A binder for this site on the GyrI-like small molecule binding domain-containing protein from Treponema faced a mixed chemical problem: an exposed strand edge offered backbone hydrogen bonds, while aromatic and acidic side chains lay close together around it. All structures were modelled, and whether a substitution helped, hurt or left binding alone was computed rather than measured.

Target sequence: MAGYDCTDKQKAETFGLSVMHIPEAEYAVVQLKGPVPDCIHQGWKYVMDTFFPEQGYRHAGTPDFEVYKEGDMYDKNYNMELWVPIIKE

Starting minibinder, 71 residues: SLLKKAKRRLEEMLKKMEEEGEENPEMIEAARRALSSFDAMIAASSSSSDESLSAIGIRYNGFTFPFNLRQ

A model of the two together, with the target as the first chain:
Amino acid sequence: MAGYDCTDKQKAETFGLSVMHIPEAEYAVVQLKGPVPDCIHQGWKYVMDTFFPEQGYRHAGTPDFEVYKEGDMYDKNYNMELWVPIIKE
Amino acid sequence: SLLKKAKRRLEEMLKKMEEEGEENPEMIEAARRALSSFDAMIAASSSSSDESLSAIGIRYNGFTFPFNLRQ
């Protein structure tokens, strides 16, 4: 738990995060790197523990998406995206 | 595109749920909300090549709709 501050910041910077506006919802699009399911869990941890409280968002209550790209999903360099619907608090 | 293929598969699943009498209205609502999100995602993508996507997982209200998009 205490070791997450440095690791979470590194993983957050590695994941890359952007905000995309779509007519029916605004989405945080999180770039994930690493094996499934660990990269997905780490992505959610970053979103909930860091991005949401620091930027003042919450989950909008609409569907979220795991977007898988071609490749070996167990590879440490596997890339995918997590699409989280967001709304300002 | 692969996002359109995922949308079509979700439409087919929703139609089957309605025809076969799926009694869980929350699951039906989840599928409908996911379809509406796909339309928005497709419009926002605008790319003629949406990279080599292999699958998409949709999660809403505790329901998950996995779609393998490779043939």

The binder's first strand paired with the target strand running from Asp64 to Tyr68, and its second helix lay across target Phe65 and Trp83. Each trial altered the working design, meaning the best binder so far.

Trial 1 changed binder Ser54 to Lys and Tyr60 to Ser. The serine had hydrogen-bonded to the backbone of target Tyr68 and Lys69, and the tyrosine had rested on the target loop of Gly61, Thr62 and Pro63. Computed binding went down. No reliable pose emerged, though removing a ring from that loop may have contributed.

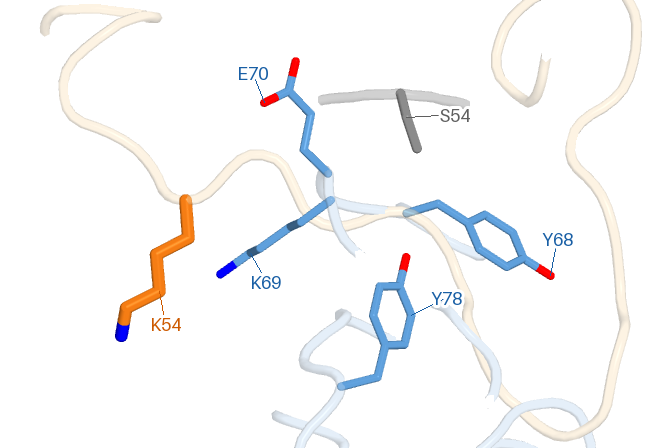
Ser54 to Lys overlaid on the earlier pose, with the old side chain gray, the new one orange, and target residues including Tyr68, Lys69 and Glu70 blue. Each close-up shows one of several predicted models, with close polar atoms joined by dashes; the text follows the consensus of the predictions, so the two can differ.

Trial 2 made Ser52 to Ala and Ile58 to Arg. Ser52 had shared a backbone hydrogen bond with target Glu70, while Ile58 had lain against target Phe65. The variant was a poorer predicted binder. Its placement was uncertain, perhaps because a charged arginine substituted badly for a compact hydrocarbon beside the ring.

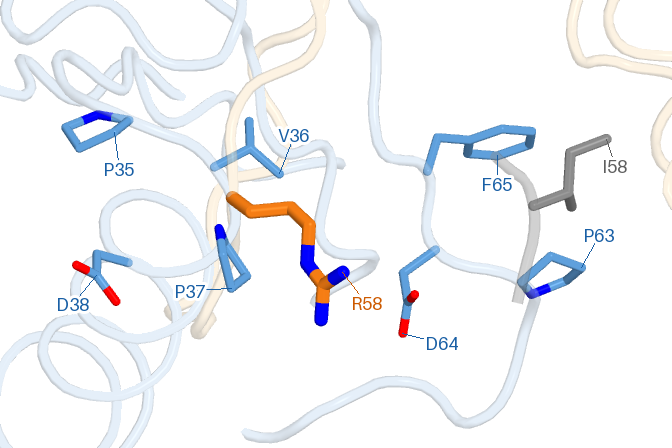
Ile58 to Arg overlaid on the earlier pose, near target Pro63, Asp64 and Phe65.

Trial 3 combined Met41 to Phe with Arg59 to Asn. The helical methionine had touched target Phe65 and Trp83, and the strand arginine had formed a salt bridge and a backbone hydrogen bond with target Asp64. The result was a large predicted gain, and both substitutions entered the working design. Phe41 reached target Val67 as well as both aromatics, while Asn59 kept the backbone bond and traded the salt bridge for hydrogen bonds to target Asp64 and Glu66. A rigid ring probably filled the hydrophobic patch better, and a short amide could bridge the acids, but their contributions could not be separated. Binder Arg33, Ser37 and Ala40 gave up some packing.

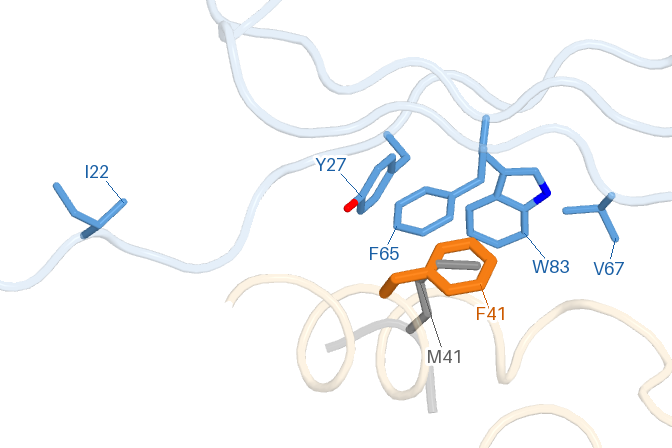
Met41 to Phe, with target Phe65, Val67 and Trp83.

Trial 4 introduced Phe41 to Gln and Ser54 to Arg, replacing the ring on that patch and a serine bonded to the backbone of target Tyr68 and Lys69. Computed binding fell steeply. The complex could not be modelled with confidence; a polar amide was plausibly a poor match for the nonpolar surface.

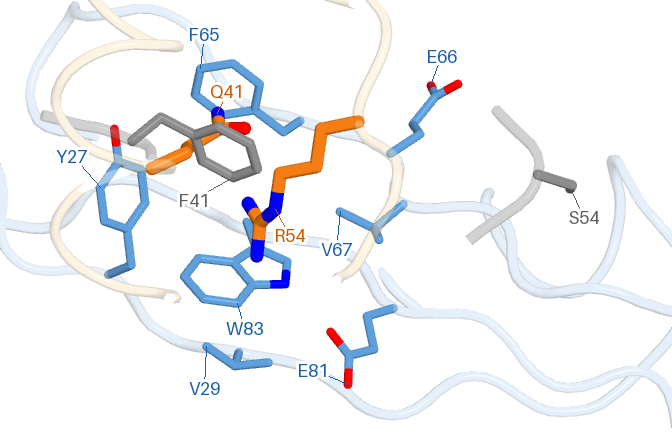
Phe41 to Gln and Ser54 to Arg overlaid on the earlier pose, near target Phe65, Val67 and Trp83.

Trial 5 paired Phe41 to Ala, again at the hydrophobic patch, with Ala55 to Asp, where the alanine had both touched target Tyr68 and paired with its backbone. This was predicted to weaken binding greatly. No dependable arrangement was found, but a methyl group would presumably have left much of the patch uncovered.

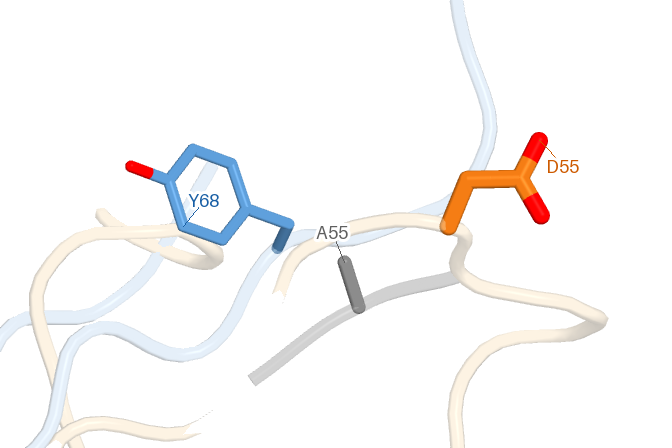
Ala55 to Asp overlaid on the earlier pose, beside target Tyr68.

Trial 6 changed Phe38 to Gly and Ser45 to Arg, at helix positions that had contacted target Phe65 and Trp83, respectively. A large predicted loss followed, with no trustworthy pose. Glycine removed a ring and may have loosened the helix, while arginine may have been too bulky beside the tryptophan.

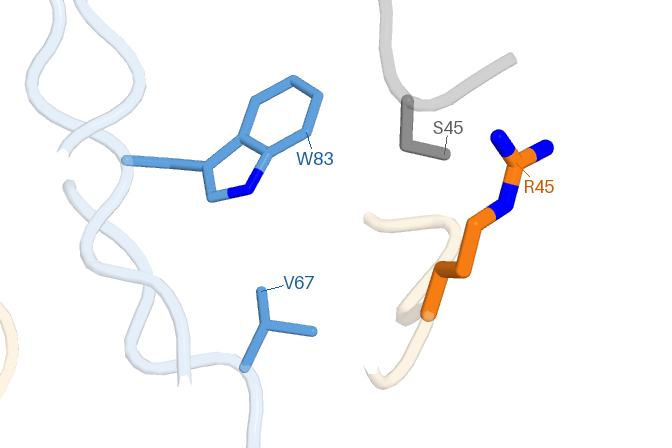
Ser45 to Arg overlaid on the earlier pose, near target Val67 and Trp83.

Trial 7 made Phe41 to His and Ile58 to Met. Both original residues had leaned on target Phe65, one from the helix and one from the strand. The variant was a far poorer predicted binder. Its contacts were unresolved, although the smaller, more polar imidazole and the more flexible methionine could each have degraded the fit.

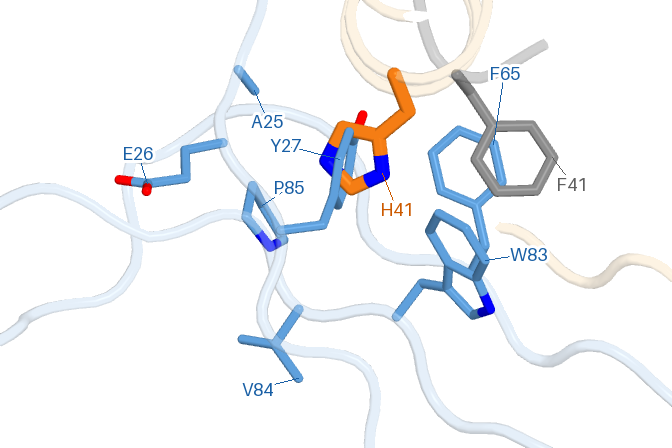
Phe41 to His overlaid on the earlier pose, near target Tyr27, Phe65 and Trp83.

Trial 8 tested Ala34 to Glu with Ser45 to Leu. The alanine had only grazed target Pro63, and the serine had sat against target Trp83. Computed binding dropped sharply, and the binder's position became uncertain. Since leucine and arginine had both accompanied losses at position 45, limited room there seemed a reasonable inference.

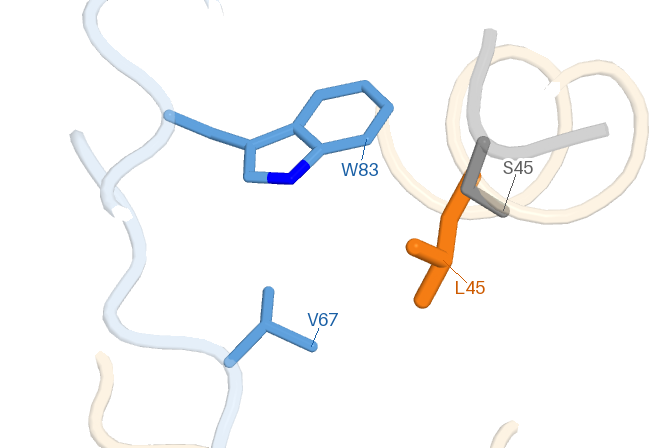
Ser45 to Leu, with target Val67 and Trp83.

Trial 9 changed Phe41 to Ile and Ile56 to Arg, two binder residues that had shared target Phe65. The predicted loss was large. There was no firm pose to interpret, but branched isoleucine may have lacked the ring's reach, and arginine would have brought charge into a nonpolar cluster.

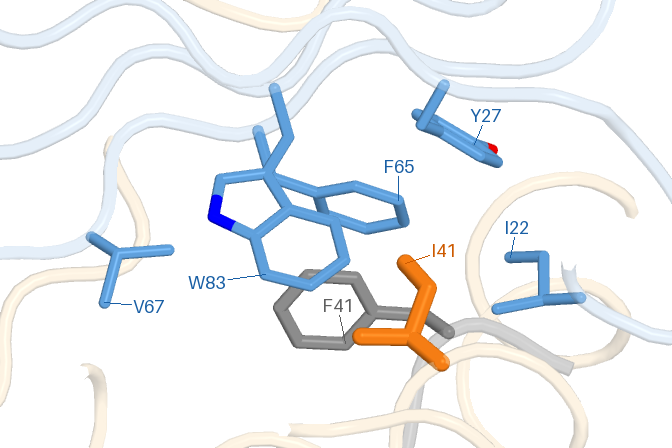
Phe41 to Ile, with target Phe65, Val67 and Trp83.

Trial 10 combined Phe41 to Glu with Leu53 to Ile. Both the helix ring and the loop leucine had contacted target Val67. The pair was predicted to weaken binding severely. Ile53 retained that contact, whereas Glu41 left the hydrophobic patch and met target Tyr27, probably reflecting the cost of burying a carboxylate.

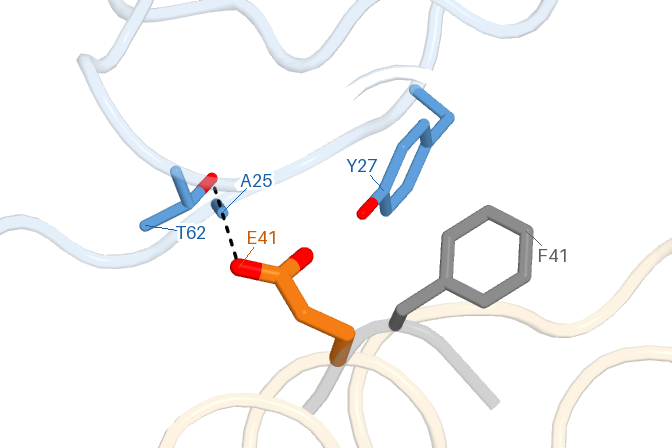
Phe41 to Glu, with the old binder overlaid on the new pose, near target Ala25, Tyr27 and Thr62.

Trial 11, still built on the design from trial 3, made Ser52 to Gly and Gly57 to Asn. These positions had offered only backbone hydrogen bonds, to target Glu70 and Glu66 respectively. Computed binding went up, and both substitutions were kept. The backbone bonds survived, while Asn57 added a hydrogen bond to target Glu66 and nestled against both it and target Tyr68. Those additions were the likelier explanation, though the loop glycine could also have helped.

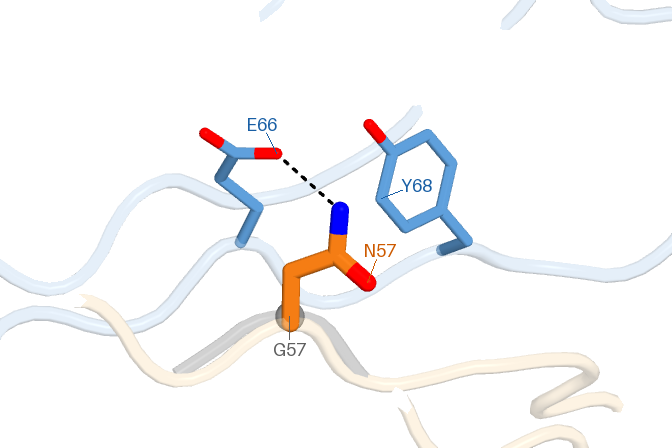
Gly57 to Asn, with target Glu66 and Tyr68.

Trial 12 introduced Ala34 to Ser and Tyr60 to His. The alanine had lightly brushed target Pro63, and the tyrosine had covered target Thr62 and Pro63. This better predicted binder became the working design. Both new residues kept their predecessors' contacts; elsewhere, binder Ser54 gained a hydrogen bond to the backbone of target Tyr68, and binder Leu53 lost touch with target Val67. The contacts did not clearly explain the gain.

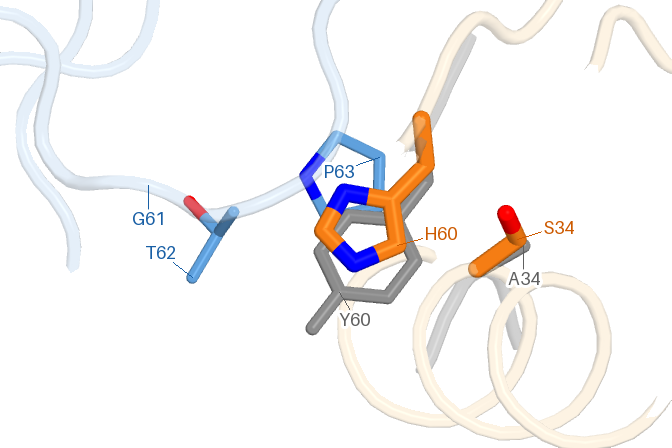
Tyr60 to His and Ala34 to Ser, with target Gly61, Thr62 and Pro63.

Trial 13 changed Phe38 to Gln and Phe41 to Val, replacing both helix rings that had met target Phe65. Computed binding went far down. Gln38 scarcely reached that residue, and Val41 touched target Tyr27, Phe65 and Trp83 but missed Val67. Thinner hydrophobic coverage was the probable cause, and binder Ser54 also lost its recently gained bond.

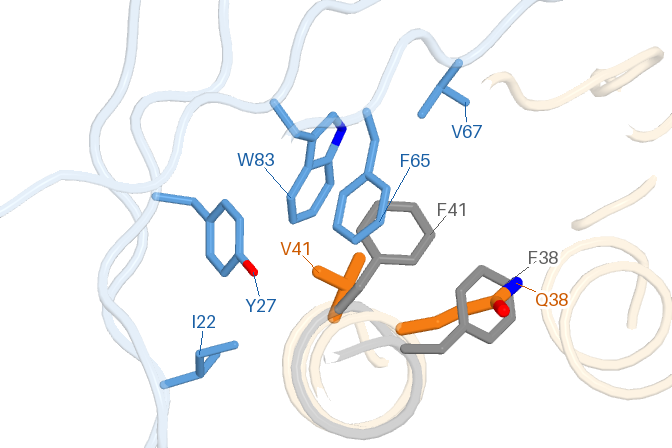
Phe41 to Val and Phe38 to Gln, with target Tyr27, Phe65, Val67 and Trp83.

Trial 14 made Ala55 to Asp and His60 to Val. The alanine had lain on target Tyr68, and the histidine on target Thr62 and Pro63. The outcome was a predicted loss. Asp55 preserved the alanine's contacts, but Val60 reached only the proline, and binder Ser54 again lost a bond to target Tyr68. Reduced loop coverage or added charge near an acidic surface might have been responsible. The milder outcome than in trial 5, which shared Asp55, suggested that losing Phe41 had mattered there.

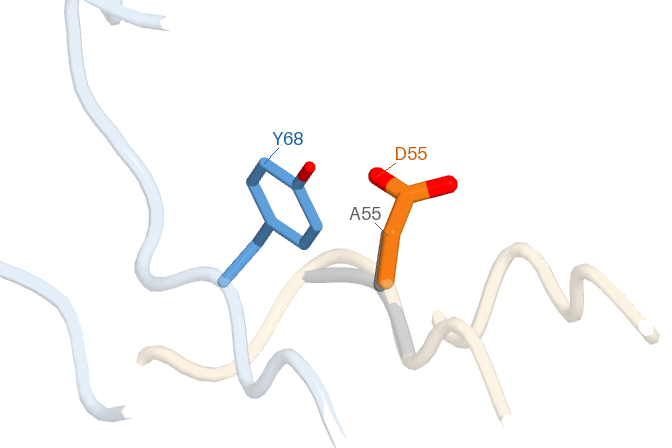
Ala55 to Asp, beside target Tyr68.

Trial 15 paired Ala40 to Leu with Asn59 to Leu. Ala40 had made marginal contact with target Ala25, while Asn59 had hydrogen-bonded to target Asp64 and Glu66. The variant was a much poorer predicted binder and could not be placed reliably. Leucine resembles asparagine in size but has no side-chain hydrogen-bond donor, so it probably suited the two acids badly.

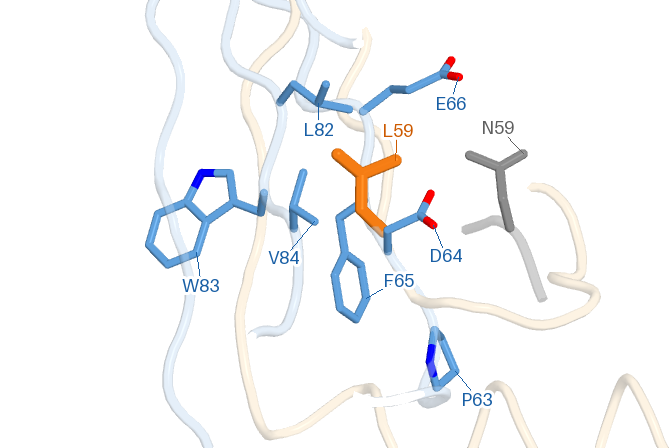
Asn59 to Leu overlaid on the earlier pose, near target Asp64, Phe65 and Glu66.

Trial 16 tested Arg33 to Met with Phe41 to Val. The arginine had skimmed the target loop from Gly61 to Pro63, and the ring had spanned the hydrophobic patch. Computed binding declined. Val41 kept target Phe65 and Trp83 but again missed Val67, while Met33 settled on target Thr62 and Pro63, and binder Ser37, Ala40 and Leu53 gained packing. These contacts, or the retention of binder Phe38, may have made the loss smaller than in trial 13.

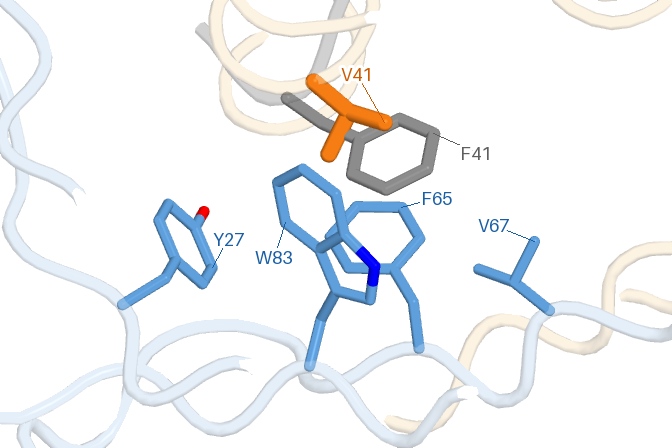
Phe41 to Val, with target Phe65, Val67 and Trp83.

Trial 17 changed Ser45 to Ala and Asn68 to Asp. The serine had adjoined target Trp83, whereas the asparagine, on the binder's second strand, had no consistent target partner. The pair was predicted to strengthen binding and was carried forward. Contacts stayed the same, leaving the reason open, although alanine is small, favors helices and may have suited the indole better than a hydroxyl did.

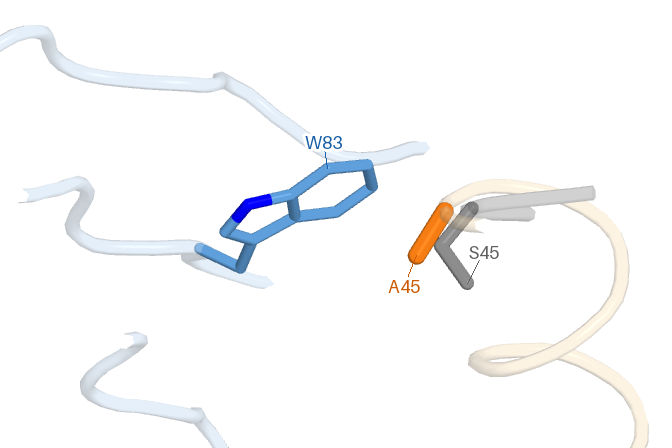
Ser45 to Ala, beside target Trp83.

Trial 18 made Ala40 to His and Phe67 to Ile. The alanine had hardly reached target Glu24, and the second-strand phenylalanine had made no lasting target contact. There was a predicted gain, so both were retained. His40 now rested against target Glu24, and binder Ile56 regained contact with target Phe65, while Ile67 stayed off the interface. The longer polar side chain plausibly extended the interface rim, though an indirect effect of Ile67 remained possible.

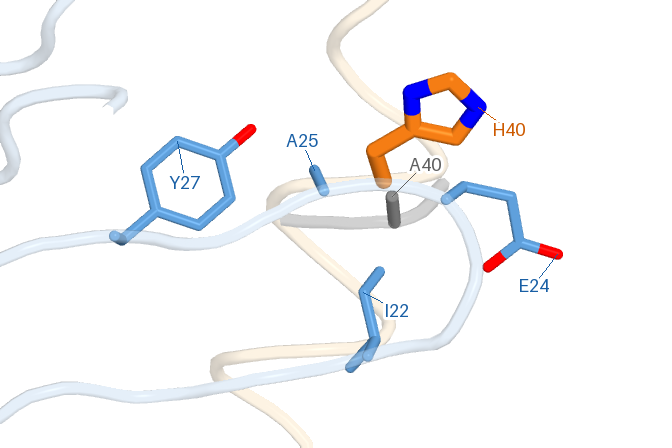
Ala40 to His, with target Ile22, Glu24, Ala25 and Tyr27.

The design from trial 18 was the best overall, a far better predicted binder than the starting one, with a confidently modelled interface.

Final sequence: SLLKKAKRRLEEMLKKMEEEGEENPEMIEAARRSLSSFDHFIAAASSSSDEGLSAININHNGFTFPIDLRQ

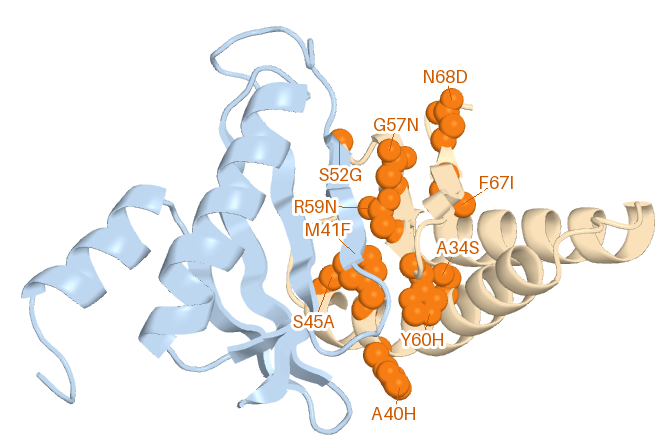
The whole final complex, with the target pale blue, the binder pale orange and side chains that differ from the start as orange spheres.

Because substitutions came in pairs, preferences at single positions remained inferences. The predictions favored a binder whose backbone paired with target Asp64, Glu66, Tyr68 and Glu70 through positions 59, 57, 55, 54 and 52. They also favored a hydrophobic cluster, with binder Phe41 spanning target Phe65, Val67 and Trp83, and binder Phe38, Ile56 and Ile58 enclosing target Phe65. Around it, the preferred side chains were short amides at 57 and 59 for the target's acids, a small residue at 45 beside target Trp83, a hydrogen-bonding serine at 54, and histidines at 40 and 60 along the rim. The changes to avoid, on these predictions, were smaller or polar replacements for the two helix phenylalanines, charge within the hydrophobic cluster or at 55, bulk at 45 or 54, a hydrocarbon at 59, and loss of the ring at 60.